Interviewer: What is the target?

Designer: A putative secreted protein from Longispora fulva, possibly just one domain of it. The binder is an antibody Fv.

Interviewer: The target sequence is: MAVSPEQTVEVVLPERGGTGYRWELEPLPAGVKLVSDRVEPGALPGAPGHRVFTLCASLTADSHVRARLRRSWEPVELTADRFSIRLVR

The starting design is: VH: EVQLVESGGGLVQPGGSLRLSCVASGLNIDDYRFSWVRQAPGKGLEWVSAIIGVIDYPYYSDSVKGRFTISRDSSMNTLYLQMDSLRVEDTAVYFCARHGPFDPDSPGGNGNYFDYWGQGTLVTVSS VL: QSVVTQPPSVSAAPGQKVTISCSGGSFNIAVFAVSWYQQLPGTAPKLLIYDDNKRPSGIPDRFSGSKSGTSATLDITGLQTGDEADYYCGTWDNSRQANVFGGGTKLTVL

Folding the sequences together gives this model.
Amino acid sequence: MAVSPEQTVEVVLPERGGTGYRWELEPLPAGVKLVSDRVEPGALPGAPGHRVFTLCASLTADSHVRARLRRSWEPVELTADRFSIRLVR
Amino acid sequence: EVQLVESGGGLVQPGGSLRLSCVASGLNIDDYRFSWVRQAPGKGLEWVSAIIGVIDYPYYSDSVKGRFTISRDSSMNTLYLQMDSLRVEDTAVYFCARHGPFDPDSPGGNGNYFDYWGQGTLVTVSS
Amino acid sequence: QSVVTQPPSVSAAPGQKVTISCSGGSFNIAVFAVSWYQQLPGTAPKLLIYDDNKRPSGIPDRFSGSKSGTSATLDITGLQTGDEADYYCGTWDNSRQANVFGGGTKLTVL
Repeated sequence: MAVSPEQTVEVVLPERGGTGYRWELEPLPAGVKLVSDRVEPGALPGAPGHRVFTLCASLTADSHVRARLRRSWEPVELTADRFSIRLVR
Repeated sequence: EVQLVESGGGLVQPGGSLRLSCVASGLNIDDYRFSWVRQAPGKGLEWVSAIIGVIDYPYYSDSVKGRFTISRDSSMNTLYLQMDSLRVEDTAVYFCARHGPFDPDSPGGNGNYFDYWGQGTLVTVSS
Repeated sequence: QSVVTQPPSVSAAPGQKVTISCSGGSFNIAVFAVSWYQQLPGTAPKLLIYDDNKRPSGIPDRFSGSKSGTSATLDITGLQTGDEADYYCGTWDNSRQANVFGGGTKLTVL
């Protein structure tokens, strides 16, 4: 089986400044690297915006990327929302 | 027992407005995502709008952007759908639905499924 | 509509198995979780399957979901007359940043 070529994936997640909630990636599976992590704020302070994770993947098997929405000063048990995607070879 | 009860439907002329309400019981609306899903007579389900309660983040389908506004009132445990500039094609039963909780052991799980539904409220737009 | 497609109808006799497909013209089905809903006549939809293959409490194991590539399926075994309903798949459409449903499948029990 040929190894898949390296792929770039953008994960776009809803985020709103001023709430304290931020998306963070859980540990990435083998073959997946974080290339960039940026915030696209809304048009005005506090308006709905996005966090964008750019990932680079070179997979030998199906993998999962997971993220969680939390306040960094709170325990992980207070995670308010979650997201996952399946990356397929 | 989780319950979702929609109200506010009725007959309205094109260009008119209505506000739908969805009163929740058995949960705190701030802890979940909620959606409005509609069904035109004899047709399939169409997702309309969602809100992520914890960050007050709204989503809209392309068919309703700029005309509909989803909101919530935490003190009343109630979701709203303000529908403006109504069109005949907006005629439907409107359901309020809760997004199900995230299962950390589910591959690909992201909470974009609807585990509780109200009975719906009928909106008729006709001249 | 353009994202996910279901057959408009299926039918089988009591006790038989039916399979309802949900397929996309993109890889959304491969990447994002699929859910399935039953809508009995005159009622609100009811969740049957979430996260591709999980059953909520109260859904019997004769309902099962699976996914392969860009196609998801709902299998109903031991078909009963009470299963006569419309069935919808749902998933996330990443390009539109929206939830989407398939067009629905009417199941007739003969």

Where is the site?

Designer: Mostly on strands, including A80 to R86, with loop residues such as R16 and P48. Numbering runs sequentially along each chain; binder residues carry VH or VL, and unlabelled residues are the target's. All structures and binding changes here are computed, with nothing measured in a lab.

Interviewer: VH R33 forms a salt bridge with D81. Does R33H retain, exceed or fall short of the starting design's binding?

Designer: It falls short in the prediction, with no reliable placement on the target. Histidine is shorter and mostly neutral, so it probably cannot keep that bridge.

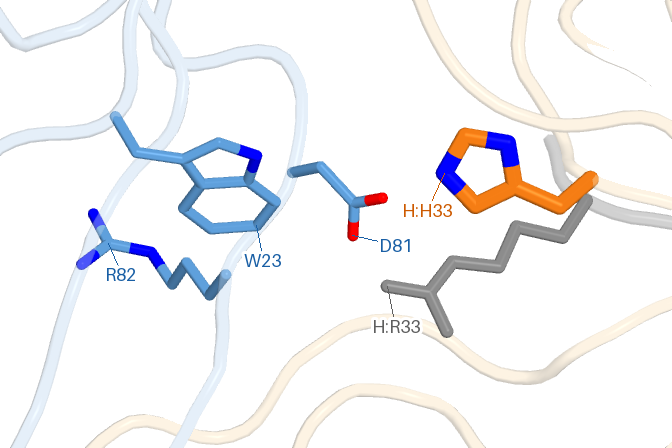
VH R33H overlaid on the earlier pose near D81, with the old side chain gray, the new one orange and target residues blue. Throughout, dashed lines are the polar contacts of just the one model drawn; the text goes by what most predictions agree on, which may be fewer bonds.

Interviewer: VH F102 rests against R82, and VH G109 shares a backbone hydrogen bond with S84. With F102H/G109R, does the binder hold on differently?

Designer: Yes, its predicted hold weakens, and the pose is uncertain. Added positive charge near R82 may be unwelcome, but either change could be responsible.

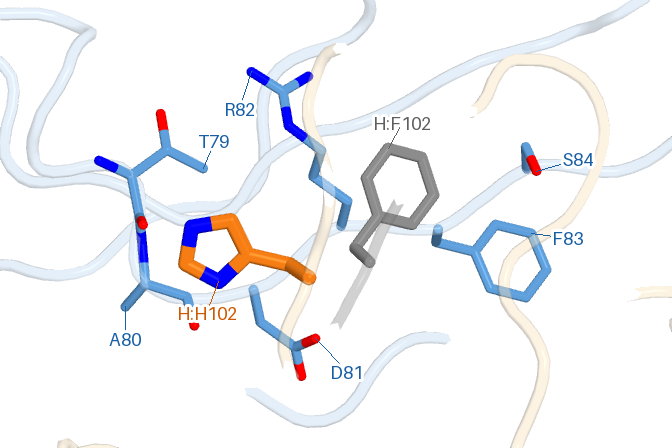
VH F102H near R82, F83 and S84.

Interviewer: VL F32 lies against F83 and I85. How is binding affected by F32Y?

Designer: Hardly at all, as modelled, so the baseline stays. Tyrosine keeps the same contacts, presumably because the ring is preserved, while VH N110 gains a hydrogen bond to the S84 backbone.

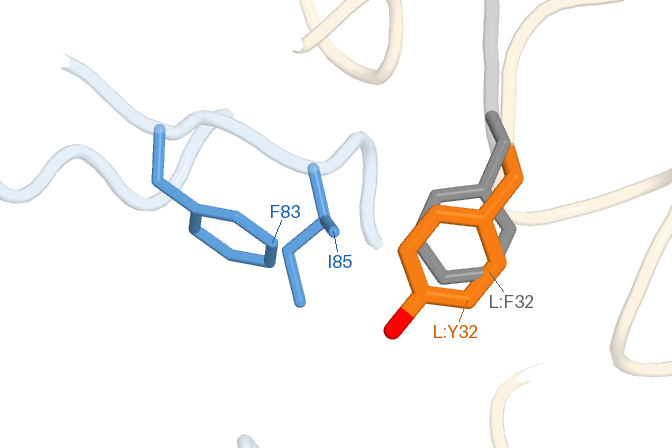
VL F32Y beside F83 and I85.

Interviewer: In CDR-H3, VH F102 meets R82 and VH P104 only grazes R66. Is F102Y/P104E a gain, loss or wash?

Designer: A predicted gain, and our new baseline. VH Y102 reaches R82, F83 and S84, and the VH E104 backbone hydrogen-bonds to R66. VH G108 and VH N110 gain bonds to the S84 backbone. Glutamate plausibly suits these arginines, and removing proline may free the loop, though neither change is isolated.

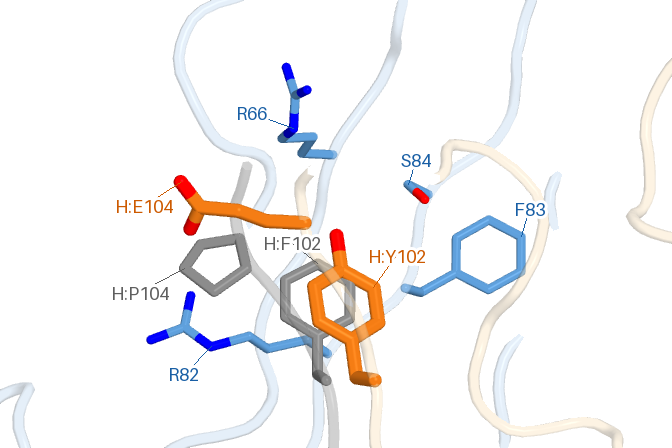
VH F102Y/P104E with R66, R82, F83 and S84.

Interviewer: VH N110 touches F83 and bonds to the S84 backbone; VL F32 covers F83 and I85. Does VH N110L/VL F32L match the baseline?

Designer: Predicted binding falls short, without a dependable pose. The leucines remove both a hydrogen-bonding amide and an aromatic ring, and either might matter.

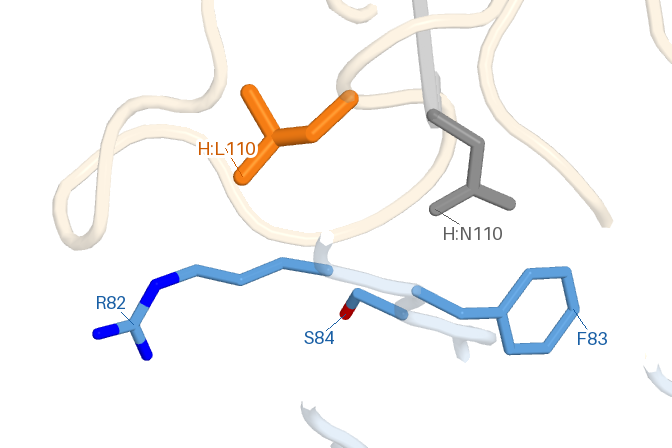
VH N110L near R82, F83 and S84.

Interviewer: If VL F32I alone replaces that ring over F83 and I85, does the hold change?

Designer: Yes, it is predicted to be far weaker, and the placement is unclear. Since tyrosine is tolerated, this patch seems to want a flat ring rather than just any hydrophobic group.

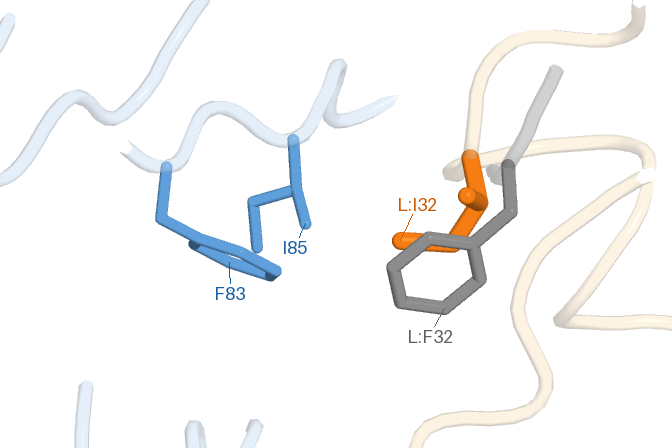
VL F32I beside F83 and I85.

Interviewer: VH Y57 touches P14, E15, P48 and G49, and hydrogen-bonds to H50 and the G49 backbone. VL F32 still meets F83 and I85. What does VH Y57D/VL F32V do?

Designer: It sharply lowers expected binding and leaves the pose unresolved. Both rings go, and aspartate may repel E15, but the effects cannot be separated.

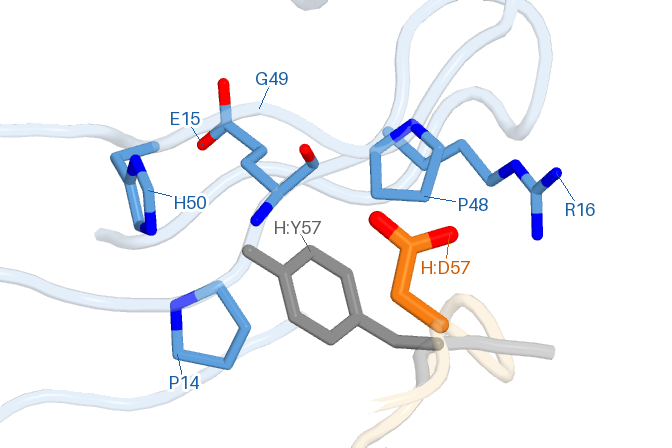
VH Y57D overlaid on the earlier pose near P14, E15, P48 and H50.

Interviewer: VH Y102 spans R82 to S84, and VH N110 contacts F83 and S84. Quick check on Y102K/N110S?

Designer: A large predicted loss, with no trustworthy pose. Lysine may repel R82, and serine may be too short to do asparagine's job.

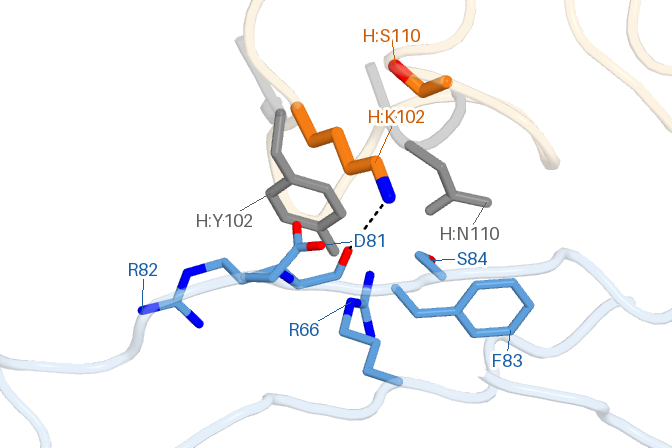
VH Y102K/N110S with R82, F83 and S84.

Interviewer: VL V31, in CDR-L1, sits against I85. How does V31W compare with the baseline?

Designer: It far exceeds it in predicted binding and is carried forward. Tryptophan reaches V9, I85 and L87, and its backbone bonds to that of R86. Covering more hydrophobic surface probably outweighs the losses: VH D56's salt bridge with R16, and some CDR-H3 contact with S84.

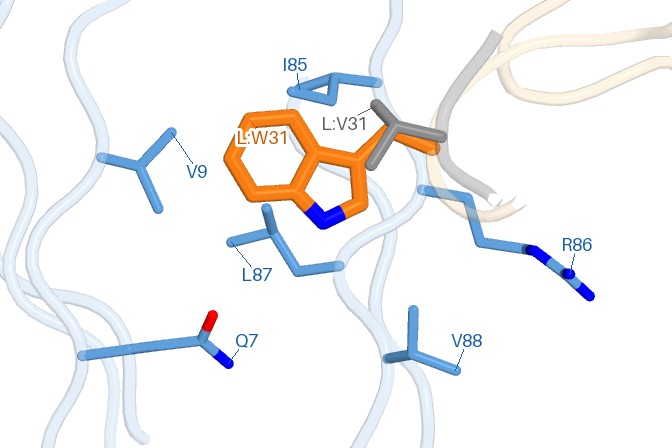
VL V31W among V9, I85, R86 and L87.

Interviewer: VH N110 engages F83 and S84. VL A30 touches V88 and bonds through its backbone to R86, while VL N99 has no steady contact. Does VH N110S/VL A30V/VL N99H alter the hold?

Designer: Yes, the modelled hold is much weaker. VH S110 touches only R82, VL V30 keeps V88 but loses the R86 bond, and VL H99 stays uninvolved. CDR-H3 also loses contact at F83 and H64, despite the R16 salt bridge returning elsewhere. I suspect the serine, though it isn't isolated.

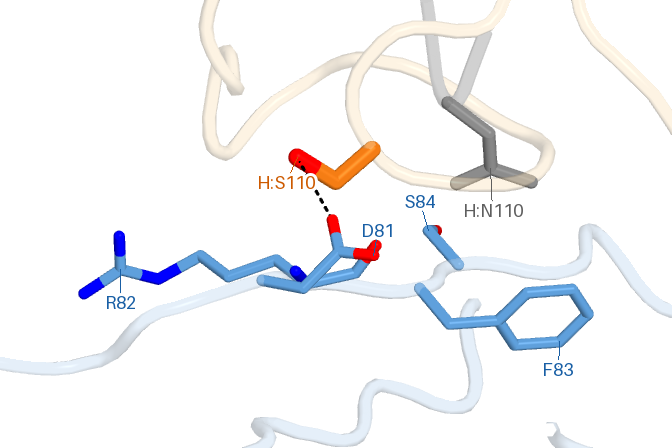
VH N110S near R82, F83 and S84.

Interviewer: VH Y59 leans on P14. How does Y59W affect binding?

Designer: Negatively, in the prediction. Tryptophan still meets P14, and VH D56 regains its R16 salt bridge, but VL A30 loses its bond to R86. The larger ring may shift the whole binder, though the contacts don't settle the cause.

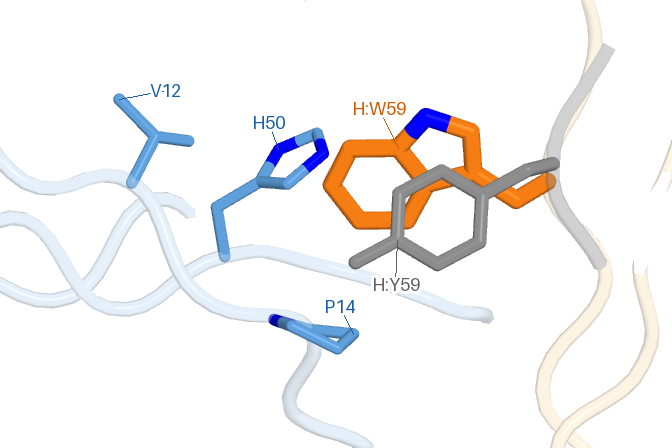
VH Y59W with V12, P14 and H50.

Interviewer: VH E104 bonds to R66, VH N110 engages F83 and S84, and VL F32 covers F83 and I85. Gain, loss or wash for VH E104Y/VH N110S/VL F32Y?

Designer: A heavy computed loss, with the docking uncertain. VL F32Y was neutral earlier, so losing the charge or the amide looks the likelier cause.

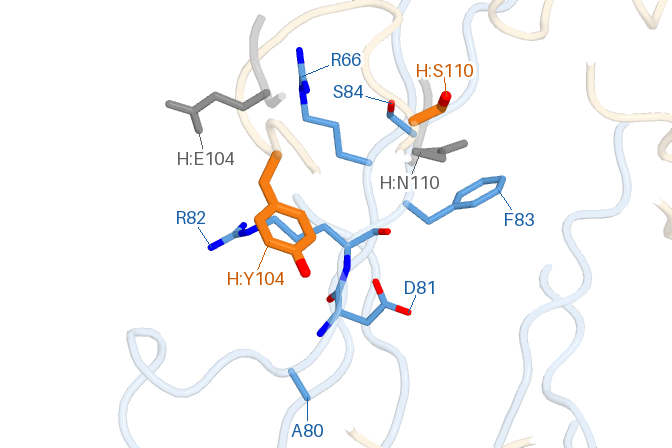
VH E104Y/N110S overlaid on the earlier pose near R66, R82, F83 and S84.

Interviewer: VH Y32 has no lasting target contact, and VH G109 just brushes S84. Does Y32D/G109N retain the baseline's binding?

Designer: It is predicted to fall far short, with no firm placement. The old contacts don't explain that; an effect on loop shape is possible.

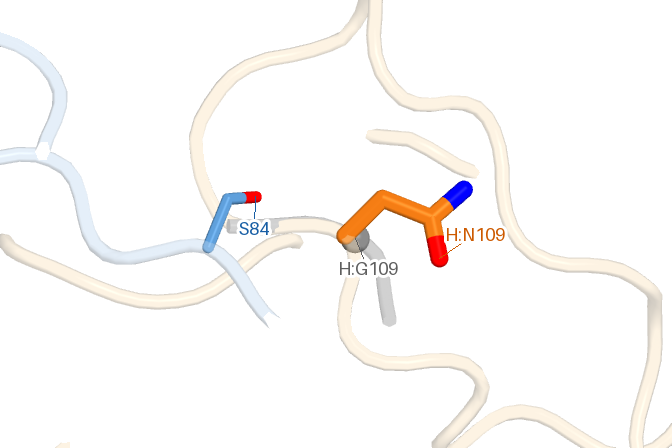
VH G109N overlaid on the earlier pose near S84.

Interviewer: VH G109 brushes S84, VL A30 meets R86 and V88, and VL W31 touches V9, I85 and L87 while bonding to R86. Does VH G109N/VL A30V/VL W31A hold differently?

Designer: Yes, it holds better in the model and becomes the baseline. VH N109 still only grazes S84, VL V30 keeps alanine's contacts, and VL A31 retains I85 and the R86 backbone bond. VL F27 now meets V9 and I85, perhaps using room the tryptophan vacates. VH E104 gains R82, while VH Y102 loses F83. No single change earns the credit, but tolerating VH G109N here casts suspicion on VH Y32D earlier.

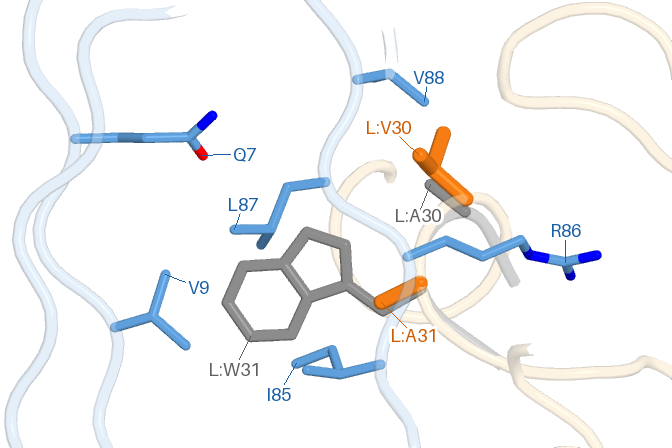
VL A30V/W31A with V9, I85, R86 and V88.

Interviewer: VH Y102 now rests on D81 and R82, and the VH G108 backbone bonds to S84. What is the effect of Y102F/G108Y?

Designer: Predicted binding drops. VH F102 adds T79, and VH Y108 adds H64 while keeping the S84 bond. CDR-H2, however, gains L69 but loses contacts at P14, P48 and G49. Bulk in one loop may unseat another, though the missing hydroxyl could also matter.

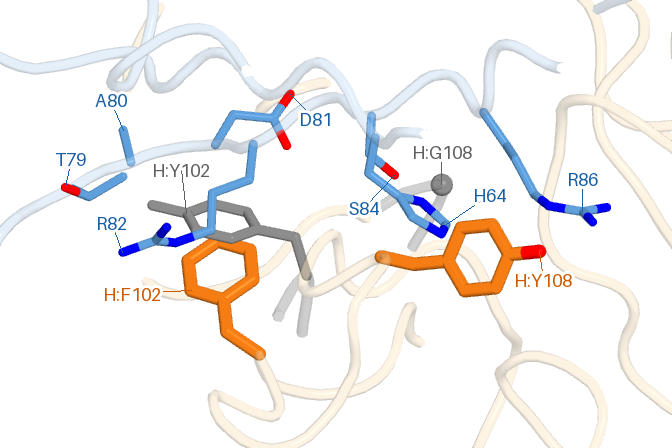
VH Y102F/G108Y near H64, D81, R82 and S84, with the old binder overlaid on the new pose.

Interviewer: VH N110 touches F83 and bonds to S84; VL F32 covers F83 and I85, with a backbone bond to R86. Your read on VH N110S/VL F32N?

Designer: A steep predicted loss, and no convincing pose. Small polar replacements probably leave F83 poorly covered from both chains.

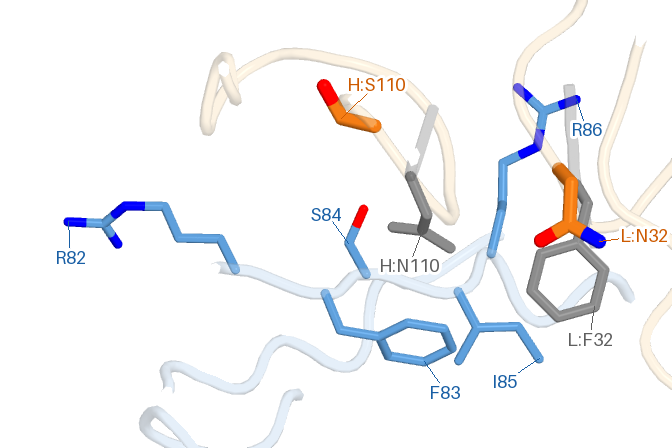
VL F32N and VH N110S with F83, S84 and I85.

Interviewer: VH N110 has those same contacts, and VL A31 touches I85 and bonds to the R86 backbone. Does VH N110R/VL A31I exceed, retain or fall short?

Designer: It falls far short in expected binding, with the pose in doubt. Position VL 31 has accommodated valine, tryptophan and alanine, so I lean toward blaming a long, positive side chain near R82, without being able to isolate it.

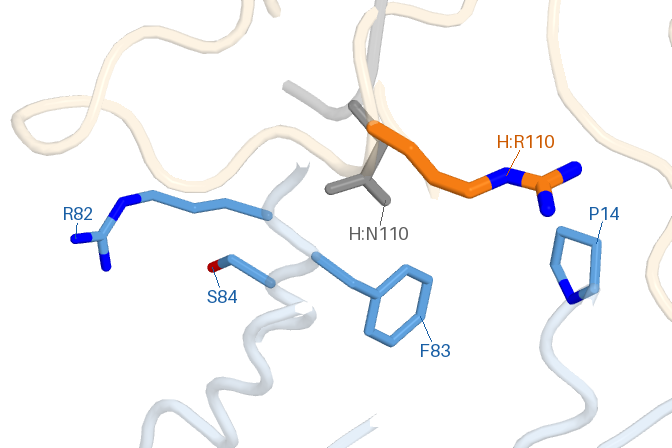
VH N110R near R82, F83 and S84.

Interviewer: VH P58 sits against P48. Does swapping in P58L change the hold?

Designer: Yes, it loosens greatly in the prediction. Leucine leaves P48 and only skims R16. VH I55 loses P14, and both it and VH D56 lose backbone bonds to R16. Proline probably holds CDR-H2 in shape.

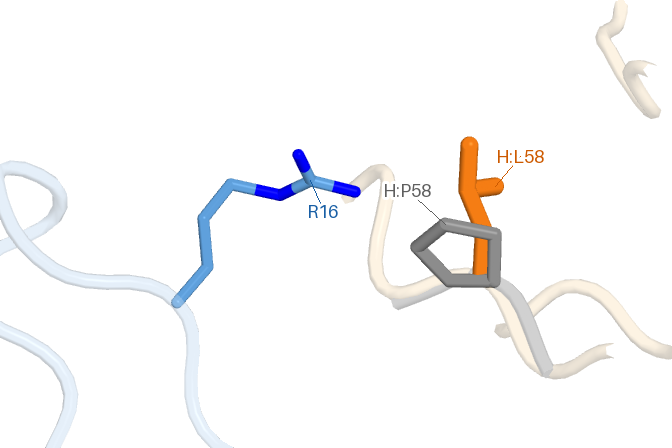
VH P58L near R16, with the old binder overlaid on the new pose.

Interviewer: Which design comes out best overall?

Designer: The one carrying VH F102Y/P104E/G109N and VL A30V/V31A. Its predicted binding is far better than the start's, and its modelled interface is confident.

Its sequence is: VH: EVQLVESGGGLVQPGGSLRLSCVASGLNIDDYRFSWVRQAPGKGLEWVSAIIGVIDYPYYSDSVKGRFTISRDSSMNTLYLQMDSLRVEDTAVYFCARHGPYDEDSPGNNGNYFDYWGQGTLVTVSS VL: QSVVTQPPSVSAAPGQKVTISCSGGSFNIVAFAVSWYQQLPGTAPKLLIYDDNKRPSGIPDRFSGSKSGTSATLDITGLQTGDEADYYCGTWDNSRQANVFGGGTKLTVL

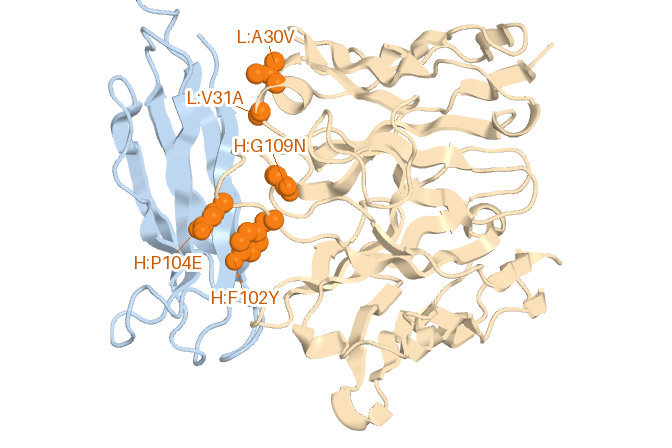
The final complex, with the target pale blue, the binder pale orange and side chains that differ from the start as orange spheres.

Interviewer: So what does this target want from a binder?

Designer: The predictions favor engaging the D81 to R86 strand with both chains. That means arginine at VH 33 for D81, an aromatic ring at VL 32 over F83 and I85, and backbone hydrogen bonds to S84 and R86. Mutants with several changes also point to tyrosine at VH 102, glutamate at VH 104 near R66 and R82, and asparagine at VH 110, whose replacements all come in weaker designs. The V9 and I85 patch suits hydrophobic cover, from either VL W31 or VL F27 alongside a small VL A31. Around P14 and P48, the predictions favor keeping VH Y57, VH P58 and VH Y59. They argue against non-aromatic residues at VL 32, replacing the CDR-H2 proline, and extra bulk at VH 59, and more tentatively against bulk at VH 108 or new positive charge near R82.